# Binder mutations against the CcmO BMC domain

The target was the BMC domain of carboxysome assembly protein CcmO from Synechococcus sp.

Target sequence: AIGLIETNGFPALVGAADAMLKSANVKLICYEKTGSGLCTAIVQGTVSNVTVAVEAGMYAAERIGQLNAIMVIPRPLDDLMDSLP

Starting minibinder: SLSYPEKRRKAVIIMRKIAKVLAKVLSEHLGEPREVTVELEAPPNEEGYAAVLHMVRTLLKYVGVSEKKINKVIKILKEIIKNN

Folding the sequences together gives this model.
Amino acid sequence: AIGLIETNGFPALVGAADAMLKSANVKLICYEKTGSGLCTAIVQGTVSNVTVAVEAGMYAAERIGQLNAIMVIPRPLDDLMDSLP
Amino acid sequence: SLSYPEKRRKAVIIMRKIAKVLAKVLSEHLGEPREVTVELEAPPNEEGYAAVLHMVRTLLKYVGVSEKKINKVIKILKEIIKNN
């Protein structure tokens, strides 16, 4: 499974990513930030781990700054994403 | 102008349409014949829609979709947001 969190502002993204990594066995795949302040983080893991992680990341982002959006792709991307990089 | 409940209803429709387009693009790009499921949540406002577009671009870039195709997909998504 893949989970994404989008924040406005990098501090909220860092807090969300930290919370996601601490809350469940997920891997931070990448992050991206723009000049406009939009920031995205992508994590990978099992469906249950990604679900727990995204929930924890949401609460952290809302506490620190502004949570804008989330996305979850539960399957079949797990097998394929493991084979890409 | 739209009230907040009306904005929420339109956003649900918009997010479902966006998720469907994204699922199709991912399935085609990855050669996956099985149904790909996409779940999206964002506030029903300009900032939420901009965030969704940025998340889509970031994901498609990561999985290796060309910039030309990403731009085409984003144009389609922007039309979905605009027309609903």

All structures and binding outcomes described here were computed rather than measured.

## R34W and M55T

Binder loop residue Arg34 rested against target Pro76, while Met55 in helix 2 contacted target Leu4, Glu6, Ala69, Ile70 and Met71. Swapped into the starting design, R34W and M55T impaired predicted binding and were dropped. Trp34 reached target Ile73, Arg75 and Leu80, and the binder shifted. Thr55 hydrogen-bonded to target Glu6 but lost Ala69 and Ile70, perhaps being too short for this patch.

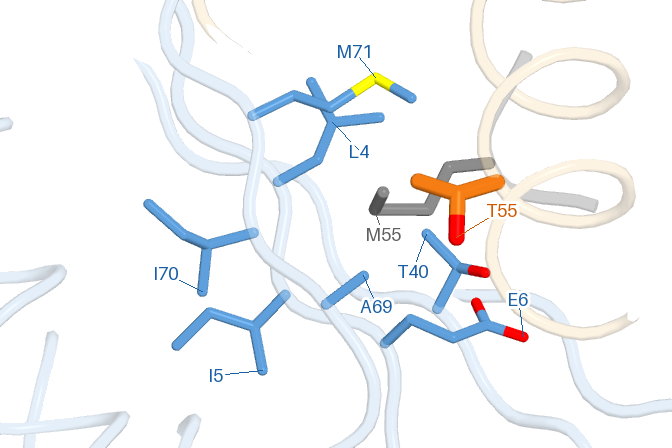
M55T, with the old side chain gray, the new one orange, and target residues including Leu4, Glu6 and Met71 blue. Each close-up shows one of several predicted models, with close polar atoms joined by dashes; only those that persist from model to model count as bonds in the text.

## E32V, V38I, E41H and P43E

In the binder's loops, Glu32 touched target Pro76, Glu41 paired backbones with target Ile70, and Pro43 grazed target Asn68. Strand residue Val38 contacted target Met71 and Ile73. The predicted effect of these mutations was much stronger binding, and this design became the current lead.

Val32 had no stable contact, Ile38 kept target Met71, and His41 kept the backbone pairing. Glu43 gained a backbone hydrogen bond with target Asn68. Removing proline may have allowed that bond, though no mutation was tested alone.

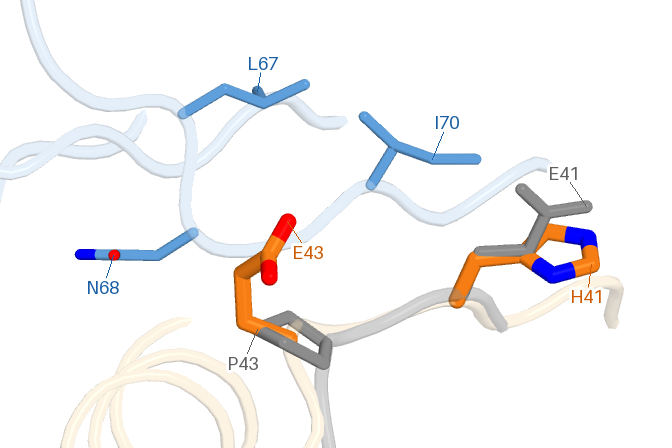
E41H and P43E beside target Leu67, Asn68 and Ile70.

## A51S, M55L and Y62I

In binder helix 2, Ala51 touched target Glu6 and Asn68, Met55 covered the patch around target Leu4, and Tyr62 met target Ile29, Cys30 and Leu84. The mutations seemed to do little to predicted binding and were not kept. The binder shifted: Ser51 retained only target Asn68, and Ile62 met target Leu84 and Pro85. Leu55 preserved most of methionine's contacts, suggesting that another sizeable hydrophobic residue could serve there.

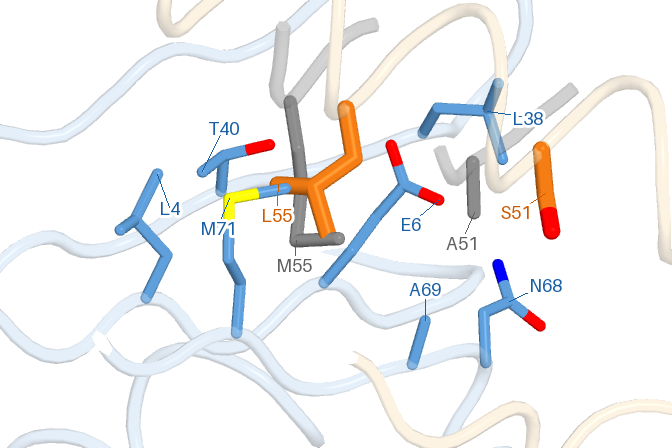
M55L and A51S near target Leu4, Glu6, Asn68 and Met71.

## E39L and Y62M

Binder strand residue Glu39 paired backbones with target Val72, and Tyr62 lay against target Ile29, Cys30 and Leu84. Introduced into the current lead, E39L and Y62M weakened modelled binding and were discarded. Leu39 kept the pairing, while Met62 lost target Cys30 and gained Ile42 and Pro85. Hydrogen bonds to target Gln66 and Glu32 disappeared elsewhere, possibly outweighing the added packing.

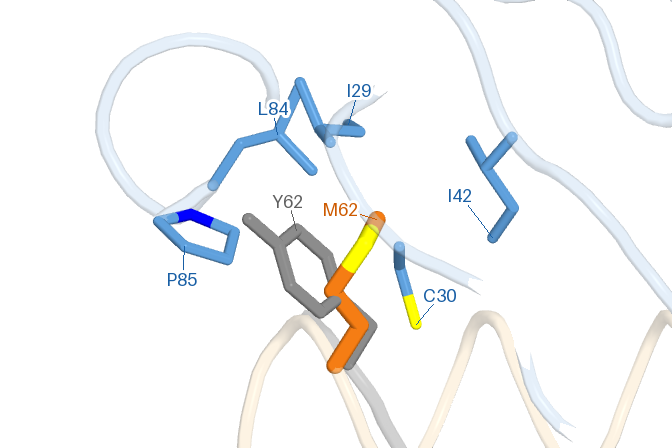
Y62M with target Ile29, Cys30, Ile42 and Leu84.

## E39F and L59N

Binder Glu39 bonded to the backbone of target Val72, and Leu59 in helix 2 lightly brushed target Leu4, Ile42, Met71 and Ile73. The expected effect was much weaker binding, so the current lead stood. No reliable binding arrangement emerged. Placing polar asparagine beside a hydrophobic surface may have been costly, although Phe39 could also have contributed.

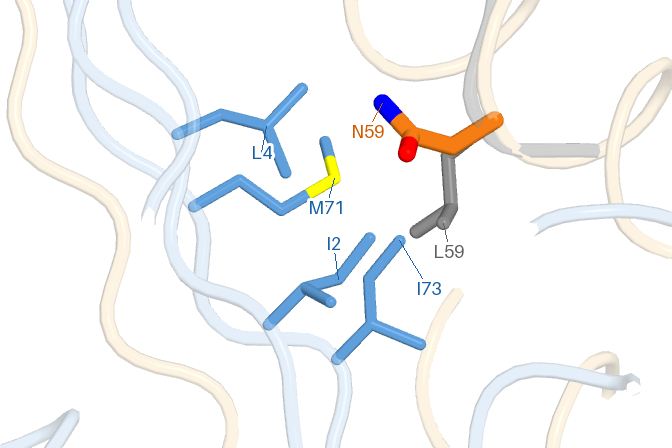
L59N near target Ile2, Leu4, Met71 and Ile73, with the old binder overlaid on the new pose.

## H41L and H54N

Binder His41 paired with target Ile70. His54, in helix 2, hydrogen-bonded to target Glu6 and nestled against Thr34, Leu38, Cys39 and Thr40. The pair seemed to hurt predicted binding and was dropped. Leu41 kept its backbone bond. Asn54 hydrogen-bonded to target Glu6, Thr34 and Thr40 but packed less broadly, so extra polar bonds apparently did not guarantee improvement.

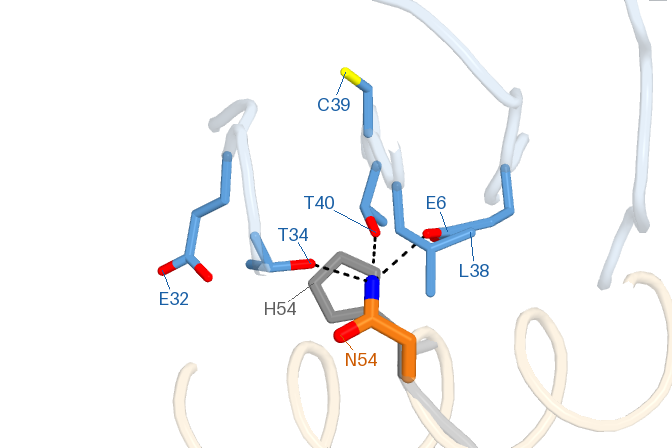
H54N among target Glu6, Thr34, Leu38 and Thr40.

## E43Q, E47L, A51N and H54Y

Binder Glu43 and helix 2 residue Glu47 hydrogen-bonded to target Asn68 and Gln66 respectively, while Ala51 and His54 both touched target Glu6. Placed in the current lead, these mutations greatly impaired computed binding and were rejected. Gln43 and Leu47 lost those bonds, although Asn51 gained one to target Asn68. Tyr54 made none to target Glu6, and binder Lys61 lost its salt bridge with target Glu32. The combined polar losses may explain the decline.

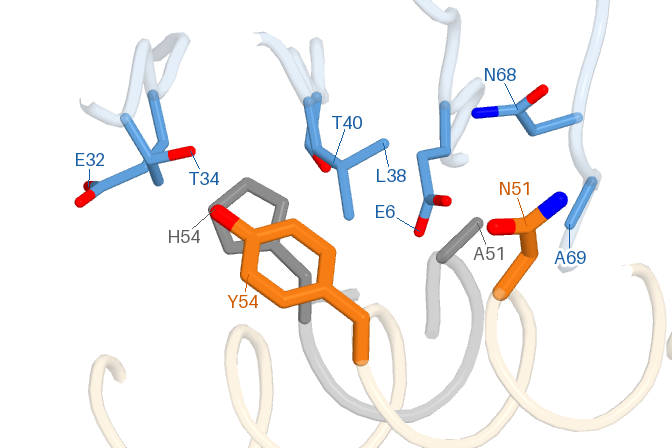
H54Y and A51N near target Glu6, Thr34, Leu38 and Asn68.

## L40D, A51S and V52W

Binder strand residue Leu40 leaned on target Met71, Ala51 touched target Glu6 and Asn68, and neighbouring Val52 skimmed target Ala69. The computed result was far weaker binding, and the design was set aside. The complex could not be modelled with confidence. A buried charge at position 40 or crowding at 52 was a plausible cause, since A51S had been tolerated in another combination.

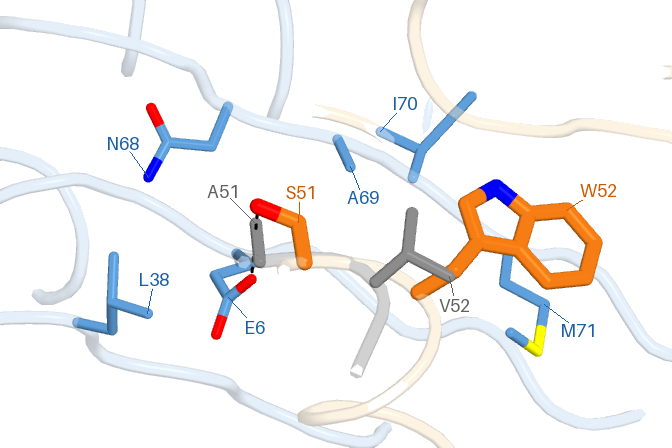
A51S and V52W beside target Glu6, Asn68 and Ala69.

## A42D and H54V

Binder loop residue Ala42 touched target Ala69, and His54 occupied the site around target Glu6 and Thr40. The mutations seemed to help predicted binding, making this the current lead.

Val54 touched only target Leu38, while Asp42 hydrogen-bonded to target Gln66 and the backbone of Asn68. The binder's strand changed register, pairing Thr37 with target Val72 and Glu39 with target Ile70. This new pairing may have offset the lost histidine contacts.

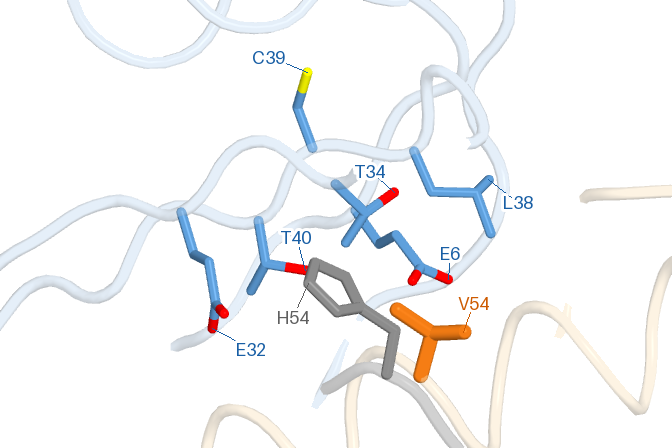
H54V with target Glu6, Thr34, Leu38 and Thr40.

## R34N and T58Q

Binder Arg34 sat near the like charge of target Arg75. Thr58, in helix 2, hydrogen-bonded to target Glu32 and touched Thr40. Swapped into the current lead, the pair left predicted binding about the same and was not retained. Asn34 made only glancing contacts, and Gln58 kept the packing without the hydrogen bond. Relief of repulsion may have balanced that loss and the loss of binder Lys61's salt bridge.

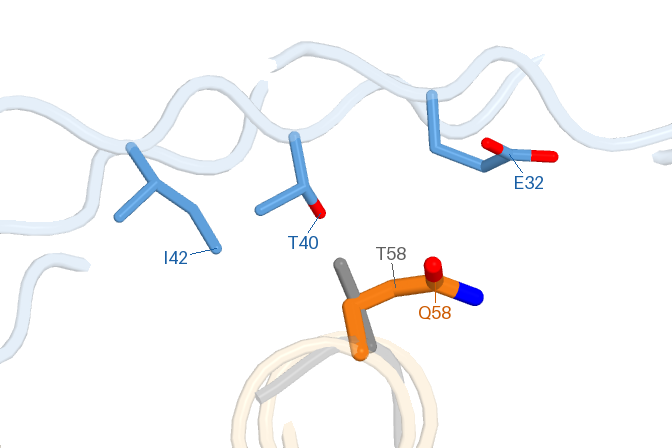
T58Q beside target Glu32, Thr40 and Ile42.

## L22F and I38V

Binder Leu22 in helix 1 and Ile38 in the strand both contacted target Met71. The expected effect of the mutations was much weaker binding, and both were dropped. Phe22 and Val38 still reached target Met71, so their direct contacts did not explain the result. Altered internal packing may have disturbed helix 2, which lost hydrogen bonds to target Glu6 and Glu32.

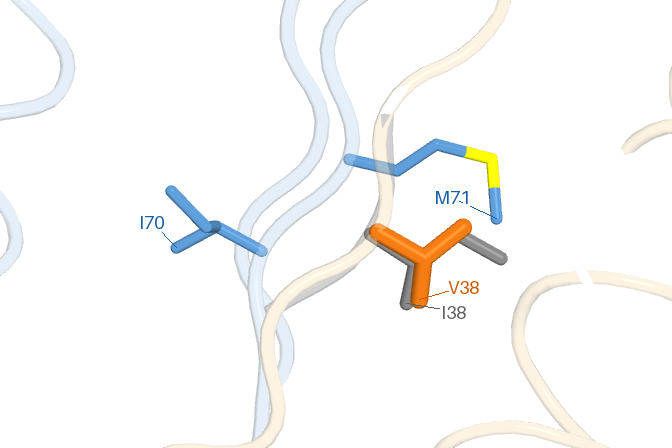
I38V next to target Ile70 and Met71.

## E39Q and Y62F

Binder Glu39 paired with target Ile70, and Tyr62 lay against target Ile29, Cys30 and Ile42. These mutations seemed to make little difference to predicted binding, so the current lead stayed. Both replacements preserved those contacts, and Phe62 added target Met81. Apparently neither the glutamate's charge nor the tyrosine's hydroxyl was essential.

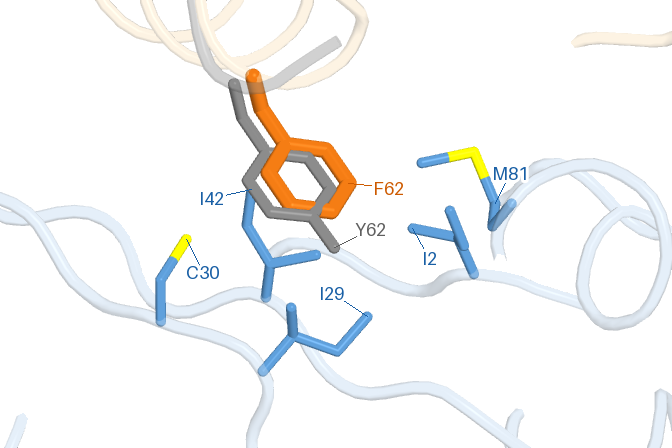
Y62F among target Ile29, Cys30, Ile42 and Met81.

## L26W and L59Y

Binder Leu26 in helix 1 touched target Ile73, and Leu59 contacted target Leu4, Met71 and Ile73. Added to the current lead, the mutations sharply reduced modelled binding and were discarded. Trp26 only grazed target Arg75, and Tyr59 lost target Leu4. The aromatic rings may have been too bulky for spaces that suited leucine.

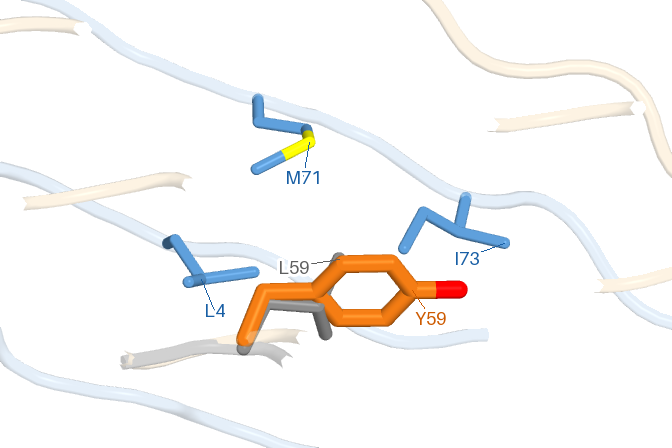
L59Y facing target Leu4, Met71 and Ile73.

## D42A, N45D and V54H

Binder Asp42 bonded to target Gln66 and Asn68, loop residue Asn45 had no lasting target contact, and Val54 touched target Leu38. The predicted effect was stronger binding, and the design became the current lead.

Ala42 kept the backbone bond to target Asn68. His54 hydrogen-bonded to target Glu6 and Thr40 and recovered its broad packing, while Asp45 made no steady contact. The gain may have come from combining histidine's contacts with the newer strand register.

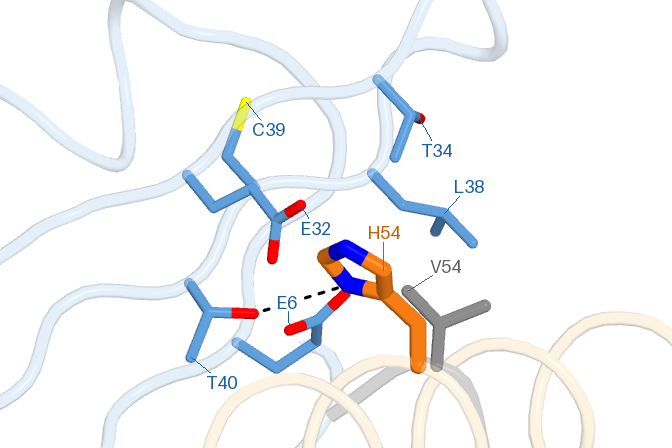
V54H among target Glu6, Thr34, Leu38, Cys39 and Thr40.

## E32V, V38I, E41H, P43E and N45D together

The last design was the best overall, with a confidently modelled interface and far better predicted binding than the start. Because positions 42 and 54 had reverted, only N45D separated it from the second design, and that residue's contacts did not explain the different register.

Final sequence: SLSYPEKRRKAVIIMRKIAKVLAKVLSEHLGVPREVTIELHAEPDEEGYAAVLHMVRTLLKYVGVSEKKINKVIKILKEIIKNN

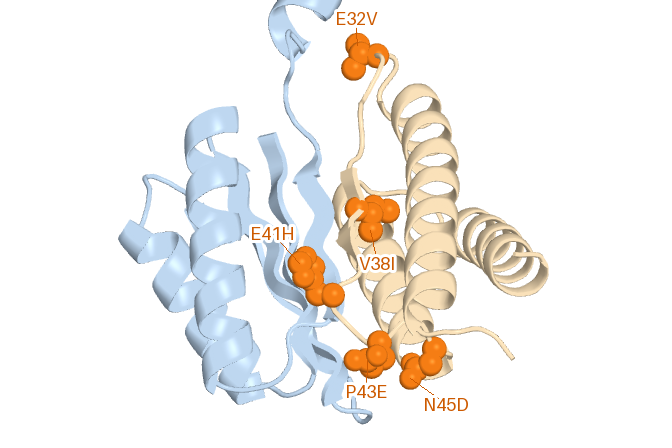
The final complex, with the target pale blue, the binder pale orange, and side chains that differ from the start as orange spheres.

The predictions favored a binder whose backbone at positions 37, 39, 41 and 42 paired with target Val72, Ile70 and Asn68. Non-aromatic hydrophobic side chains at binder positions 22, 26, 38, 55 and 59 covered target Leu4, Met71 and Ile73. Histidine at 54 suited target Glu6 and Thr40, although one improved design carried valine. Tyrosine or phenylalanine at 62 fitted target Ile29 and Ile42, while the bonds from binder Thr58 and Lys61 to target Glu32 appeared dispensable in one combination.

Since mutations always came in groups, individual effects remained uncertain. The predictions disfavored designs with small polar residues at binder positions 55 or 59, aspartate at 40, asparagine or tyrosine at 54, or bulky aromatics at 22, 26, 52 or 59.